# Fitting a minibinder to a bacterial NYN domain-containing protein

The site on this bacterial NYN domain-containing protein posed a mixed chemical problem. Leucines, prolines and aromatic rings lay among arginines and exposed backbone groups, so a binder had to cover oily surface while accommodating polar neighbors. The starting design was a 65-residue minibinder. All structures and binding outcomes here were predicted by a model, not measured.

Target sequence: MRFSDQERTALFIDGANLYAATRSLGFEIDYRKLLDFFEGKSNLLRAYYYSALLETEEYSPLKPLTDWLAYNGYALVTKPAKEFTDALGRRRIKGNMDIELAIDMLELASSLDHAVLFSGDSDFRRLVEAVQRKGVRVTVVSSIRTSPPMIADELRRQADQFIELSDIVQHFARRPQEPRARGEREDEP

Starting binder, the first baseline: QNRPPTEREQEELYQLNKDLFRMIEMTEADARRMLREAESVDDFYYRLLGELMAYLFRMRFGEGQ

Predicted structure:
Amino acid sequence: MRFSDQERTALFIDGANLYAATRSLGFEIDYRKLLDFFEGKSNLLRAYYYSALLETEEYSPLKPLTDWLAYNGYALVTKPAKEFTDALGRRRIKGNMDIELAIDMLELASSLDHAVLFSGDSDFRRLVEAVQRKGVRVTVVSSIRTSPPMIADELRRQADQFIELSDIVQHFARRPQEPRARGEREDEP
Amino acid sequence: QNRPPTEREQEELYQLNKDLFRMIEMTEADARRMLREAESVDDFYYRLLGELMAYLFRMRFGEGQ
């Protein structure tokens, strides 16, 4: 992996894409260790984590978390998602953060030497090209080992470096024996 | 700050984040267990981020229902 502590570096994390990859690969992320891993290898300025949320008139439920994250190296970037009911009567949301991530990466490019994109989505190929034209090196972190592969060939070829997520998982996977905090009974059919 | 939250701190964190626990459909029992098991306040918040992401993934893609 090619990282330098002389390069001003930021992470741009497509939250839904990363979570899907970890589910397919069978591990959970320790987000503290994820930040520590990149801080140990680079001049890490910030980690931007992108996720659409349920549309509400209030964002107060998130404020304690987002306030805490702001002091601890993550910027949680959100927008309202649209809620709908699927054919099975389940509550669902739709919305993605591609545009928000892309605008941020382009606007921050003049302040960075290295951008790290956590996504395999081919929609980011042109973004990567545009950021590279601004003199910024781009690393893409994703996986070919998911079913189907989460990394698109054209994105992998565009990147200055591709990192296979399963090759680095040992650095920030939550320990296998740590209990899960959410409703554990619902995972047992 | 690199120690487990005290019982008083656990209660304060529960009340502070109560609306978020409700939003992501976490039961009171599960939320209080997460607080009891946290290695620190920082560990609690990193775990809470993970739970939020898991919830949003389920709402977007319908898995786990």

## Step 1: Glu37→Val and Asp42→Phe

After Glu37→Val and Asp42→Phe, predicted binding was far worse than the baseline's. In binder helix 3, Asp42 had formed a salt bridge with target Arg32 and a hydrogen bond with target Trp68, while Glu37 in helix 2 had no steady partner. Losing Asp42 was the likelier cause, but the mutations came together and the variant could not be placed reliably.

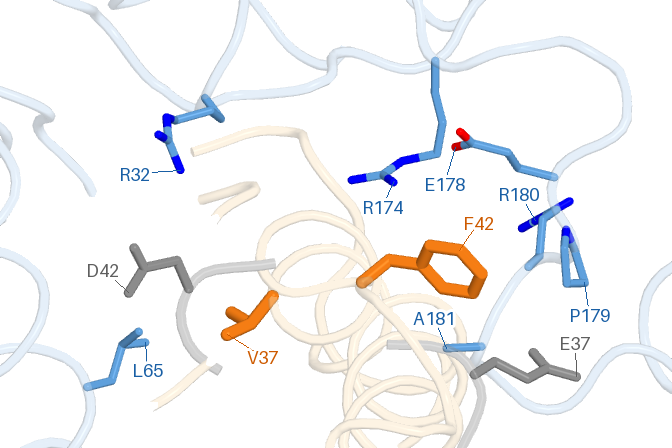
Asp42→Phe and Glu37→Val overlaid on the earlier pose, with old side chains gray, new ones orange and target residues, including Arg32, blue. Each close-up shows one of several predicted models, with close polar atoms joined by dashes; a bond that most other predictions lack is treated as absent in the text.

## Step 2: Ala54→Phe

The Ala54→Phe variant was predicted to associate about as readily as the baseline. Both side chains at this helix 3 position rested against target Tyr19, so the added ring found no new partner.

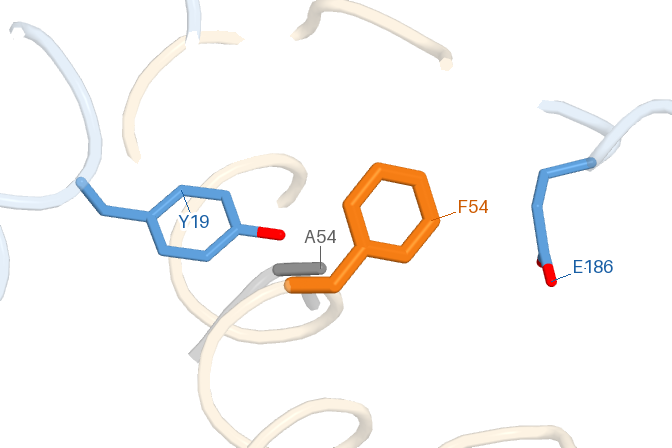
Ala54→Phe with target Tyr19.

## Step 3: Met59→Arg and Phe61→Tyr

On this prediction, Met59→Arg with Phe61→Tyr would leave binding about the same. Late in helix 3, arginine kept the backbone hydrogen bond to target Ile93 and paired with target Glu83, but approached the target's positive Arg91. Binder Tyr61 only grazed target Arg92, whereas Phe61 had bonded to it through its backbone.

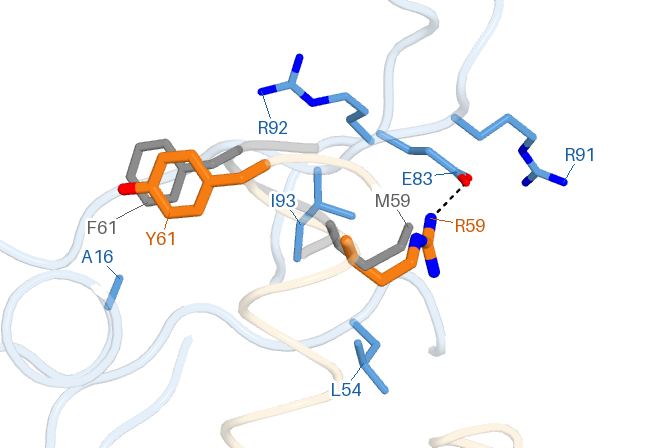
Met59→Arg and Phe61→Tyr with target Glu83, Arg91 and Arg92.

## Step 4: Leu20→Val and Phe57→Leu

With Leu20→Val and Phe57→Leu, modelled recognition of the target was poorer. In helix 1, Leu20 had touched target Pro61, Leu62 and Leu65, but valine reached only Leu62. Binder Leu57 stayed on target Tyr19, exchanging Ala20 for Gly15 and Ala16. Either smaller side chain could have loosened the fit.

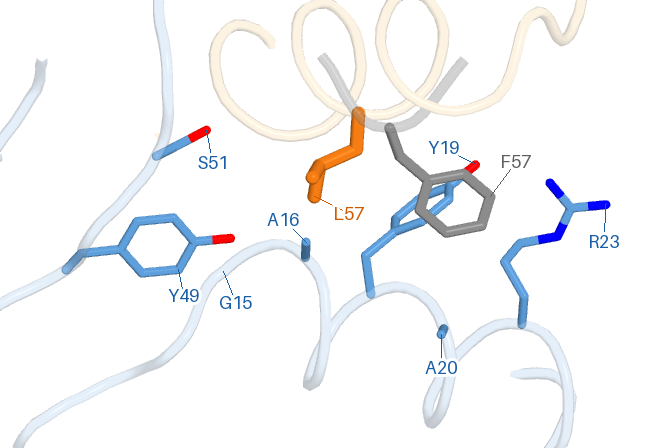
Phe57→Leu with target Gly15, Ala16, Tyr19 and Ala20.

## Step 5: Tyr45→Val

Tyr45→Val was worth a look because it impaired predicted binding. The helix 3 tyrosine had lain against target Leu65 and Trp68, whereas valine met Trp68 and Leu69. A short, branched side chain probably could not replace the ring's broad surface.

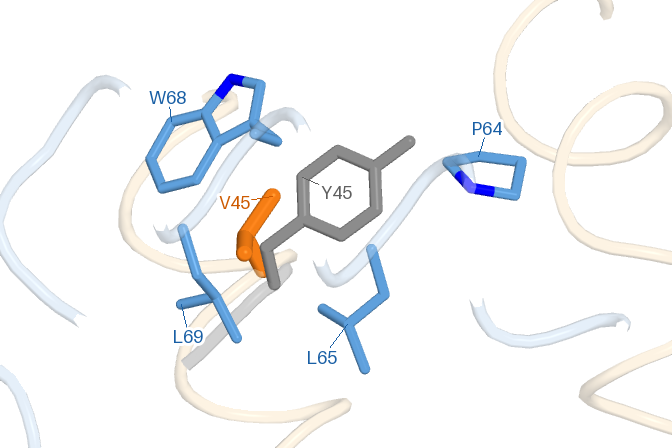
Tyr45→Val with target Leu65, Trp68 and Leu69.

## Step 6: Phe61→Tyr

I called Phe61→Tyr a predicted winner, and it became the baseline. Both residues made a backbone hydrogen bond to target Arg92, so their contacts did not explain the gain. Comparison with step 3 suggested that Met59→Arg had cancelled the benefit there.

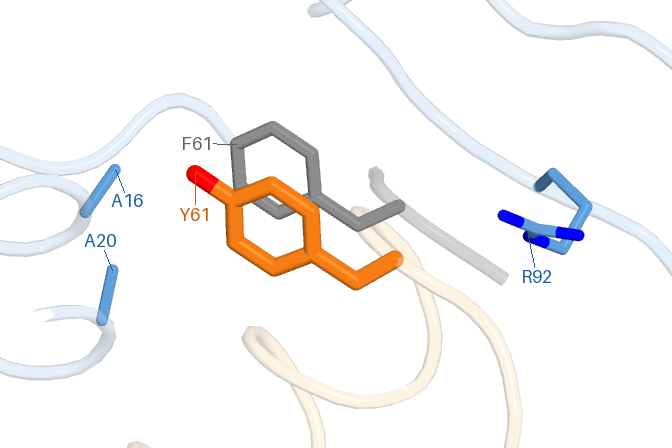
Phe61→Tyr with target Ala16, Ala20 and Arg92.

## Step 7: Leu56→Asn

Computed binding after Leu56→Asn was better than the baseline's, and the mutation was kept. In helix 3, asparagine preserved leucine's contact with target Leu53 and added a hydrogen bond to target Ser51. Similar in size to leucine, it plausibly filled the same space while satisfying a hydroxyl.

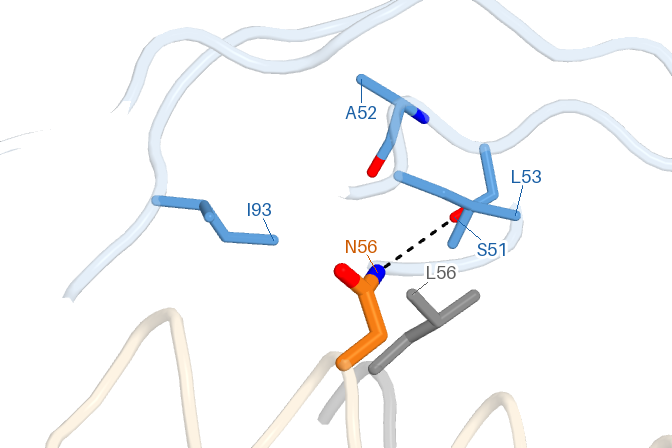
Leu56→Asn with target Ser51, Ala52 and Leu53.

## Step 8: Leu49→Lys

The Leu49→Lys variant was expected to associate far less readily than the baseline. Midway along helix 3, leucine had nestled against target Tyr31 and Leu69. Lysine touched both, plus target Tyr49, but probably paid heavily for drawing its charge out of water. Binder contacts with target Arg174 also disappeared.

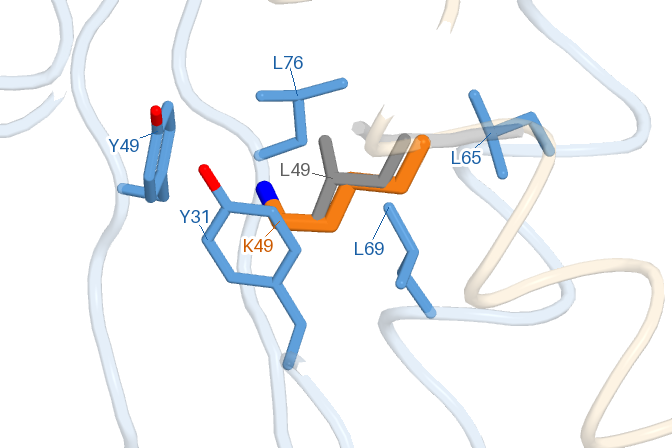
Leu49→Lys with target Tyr31, Tyr49 and Leu69.

## Step 9: Glu39→Lys

On this prediction, Glu39→Lys would make little difference to binding. Neither side chain at this binder loop position held a steady target contact, which may explain why charge reversal was tolerated.

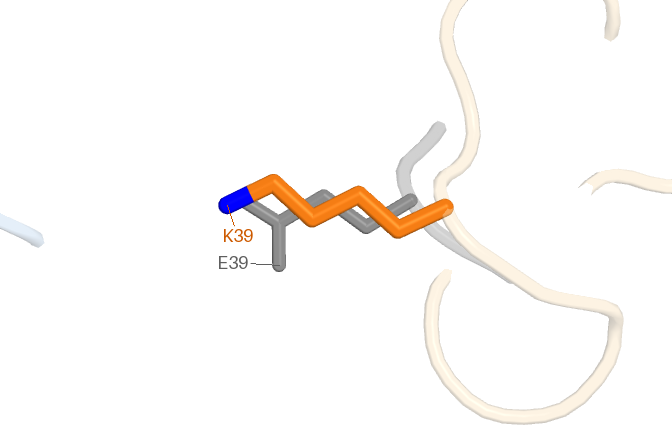
Glu39→Lys, with no target residue near enough to draw.

## Step 10: Leu48→Phe

In the Leu48→Phe variant, predicted recognition roughly equalled the baseline's. Both helix 3 residues leaned on target Leu65, suggesting that leucine already supplied enough nonpolar surface.

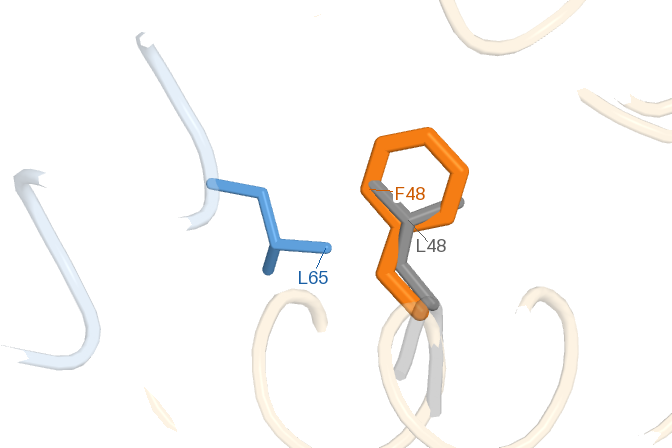
Leu48→Phe with target Leu65.

## Step 11: Asp19→Trp and Tyr46→Glu

Asp19→Trp with Tyr46→Glu merited attention because it greatly impaired modelled binding. In helix 3, Tyr46 had fitted among target Tyr31, Arg32, Trp68 and Tyr74 and hydrogen-bonded to the Asn72 backbone. Glutamate found other backbone partners but sat near the target's negative Asp30. In helix 1, Trp19 kept target Pro61 and lost Tyr59. Ring loss and repulsion at position 46 seemed the likelier explanation, though neither mutation was tested alone.

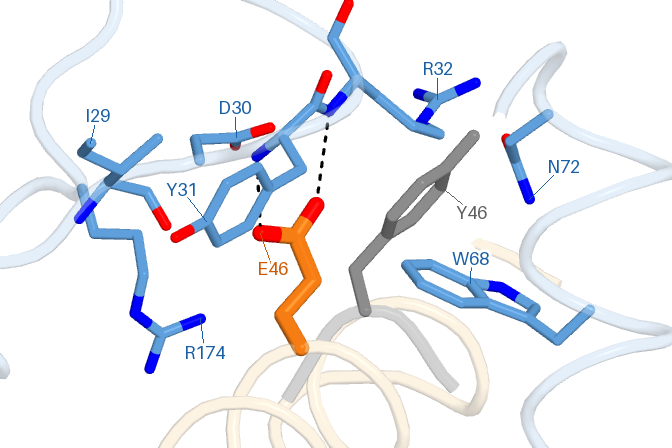
Tyr46→Glu with target Asp30, Tyr31, Arg32 and Trp68.

## Step 12: Asp19→Phe and Gly50→Met

I judged Asp19→Phe with Gly50→Met a loser for predicted binding. Binder Phe19 kept target Pro61 but lost Tyr59. In helix 3, methionine pressed on target Tyr31, which glycine had only brushed, and binder Tyr46 lost its bond to target Asn72. Crowding was possible, but so was a cost from the ring at position 19.

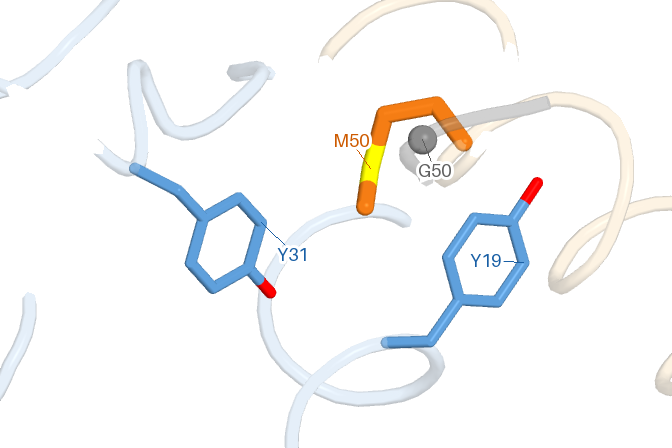
Gly50→Met with target Tyr19 and Tyr31.

## Step 13: Met23→Ile

Binding after Met23→Ile was computed to be worse than the baseline's. The helix 1 methionine had spanned target Pro61 and Leu62, while isoleucine reached only Pro61. Its stiffer, branched shape may have fitted poorly.

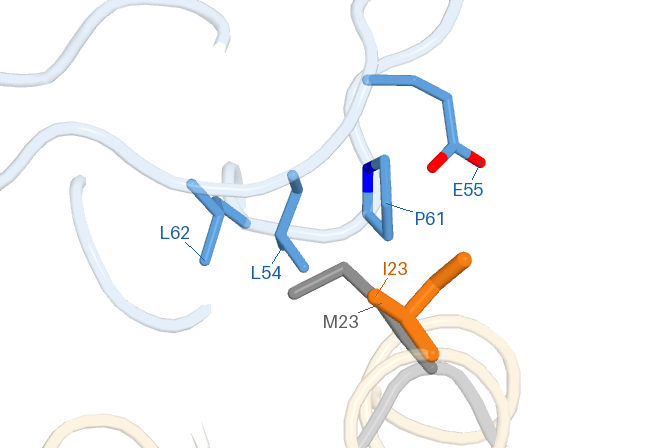
Met23→Ile with target Pro61 and Leu62.

## Step 14: Tyr45→Ala

The Tyr45→Ala variant was predicted to associate less readily than the baseline. Alanine retained target Trp68 but lost Leu65, as valine had, again suggesting that this position benefited from a large side chain.

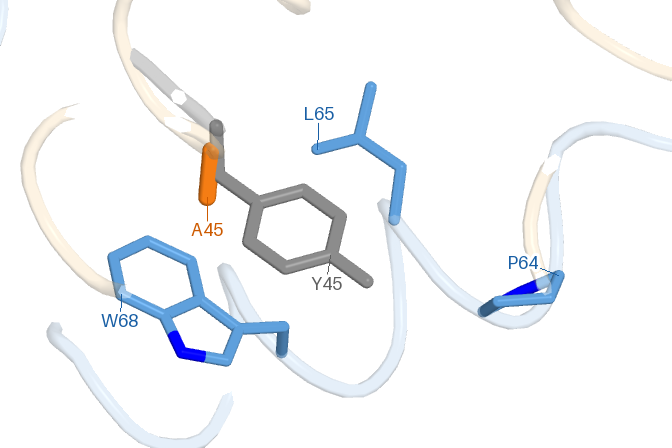
Tyr45→Ala with target Pro64, Leu65 and Trp68.

## Step 15: Leu20→Val

On this prediction, Leu20→Val alone would leave binding essentially unchanged. Valine traded target Pro61 and Leu65 for Leu62, staying on nonpolar surface. This pointed to Phe57→Leu as the liability in step 4, although the baseline had since changed.

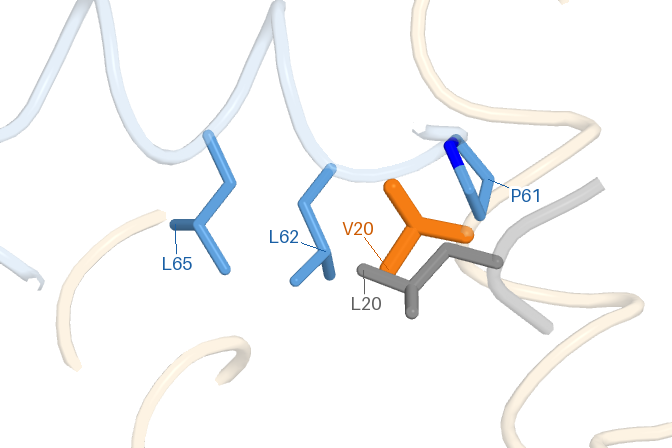
Leu20→Val with target Pro61, Leu62 and Leu65.

## Step 16: Asn17→Phe and Arg60→Leu

With Asn17→Phe and Arg60→Leu, predicted recognition improved, and both entered the baseline. In helix 1, phenylalanine settled onto target Pro64 and Leu65, which asparagine had scarcely reached. In helix 3, leucine gave up arginine's hydrogen bonds to the target backbone at Ala52 and Gly95, kept target Ile93 and added Leu54. Both mutations plausibly improved nonpolar coverage, but their contributions were not separated.

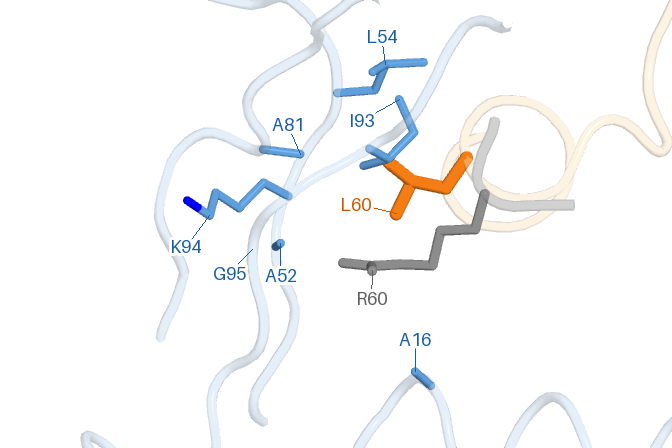
Arg60→Leu with target Ala52, Leu54, Ile93 and Gly95.

## Step 17: Met23→Glu

Met23→Glu was worth noting because it hardly moved predicted binding. Like isoleucine, glutamate kept target Pro61 and lost Leu62, so that loss alone could not explain step 13. Here binder Leu20 picked up target Leu62, perhaps compensating.

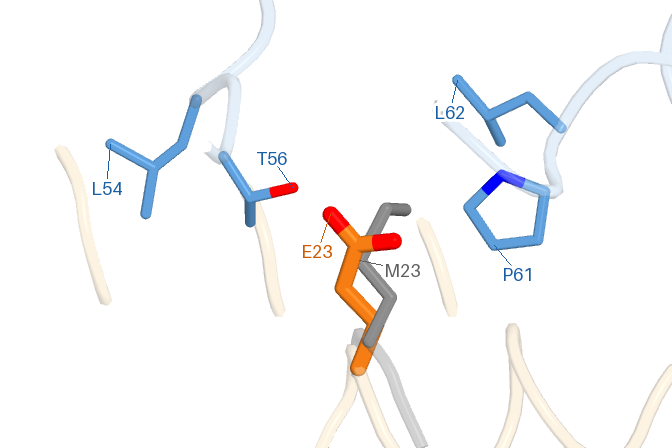
Met23→Glu with target Pro61 and Leu62.

## Step 18: Glu37→Asp

I called Glu37→Asp neutral for predicted binding. The mutation shortened a helix 2 side chain while preserving its charge, and neither version engaged the target consistently.

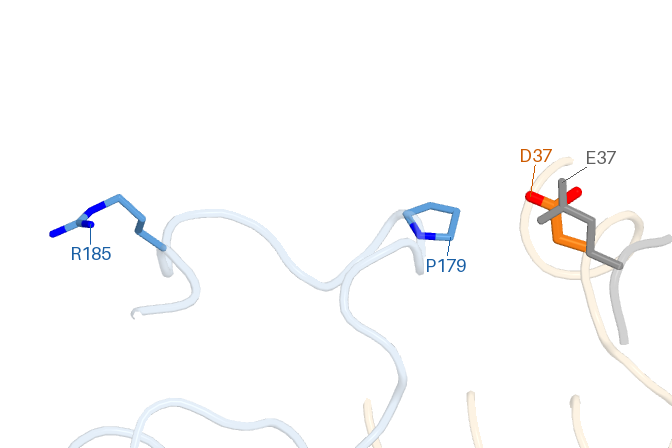
Glu37→Asp with target Pro179 and Arg185.

## The final design and what the target favored

The best design came from step 16 and carried Asn17→Phe, Leu56→Asn, Arg60→Leu and Phe61→Tyr. Its predicted binding was far better than the starting design's, and its interface was modelled with confidence.

Final binder: QNRPPTEREQEELYQLFKDLFRMIEMTEADARRMLREAESVDDFYYRLLGELMAYNFRMLYGEGQ

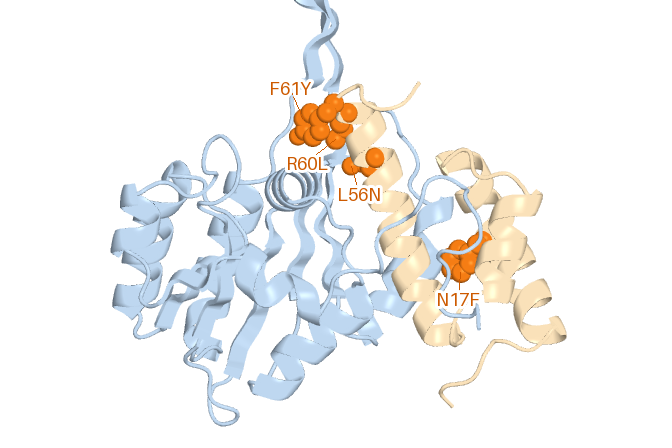
The final complex, with the target pale blue, the binder pale orange and the mutated side chains as orange spheres.

The predictions favored a nonpolar, aromatic core on binder helix 3: Tyr45 against target Trp68, Tyr46 among target Tyr31, Trp68 and Tyr74, and Leu49 against target Tyr31 and Leu69. Beside it, they favored a small polar residue, Asn56, bonded to target Ser51 and nearby backbone, and tyrosine at binder position 61. Paired mutations gave less direct support to binder Phe17 over target Pro64 and Leu65, binder Leu60 against target Leu54 and Ile93, and binder Phe57 on target Tyr19.

The predictions argued against lysine at binder position 49, small residues at 45 and isoleucine at 23. With less certainty, they also disfavored glutamate at 46 and bulky replacements at 19, 42 or 50.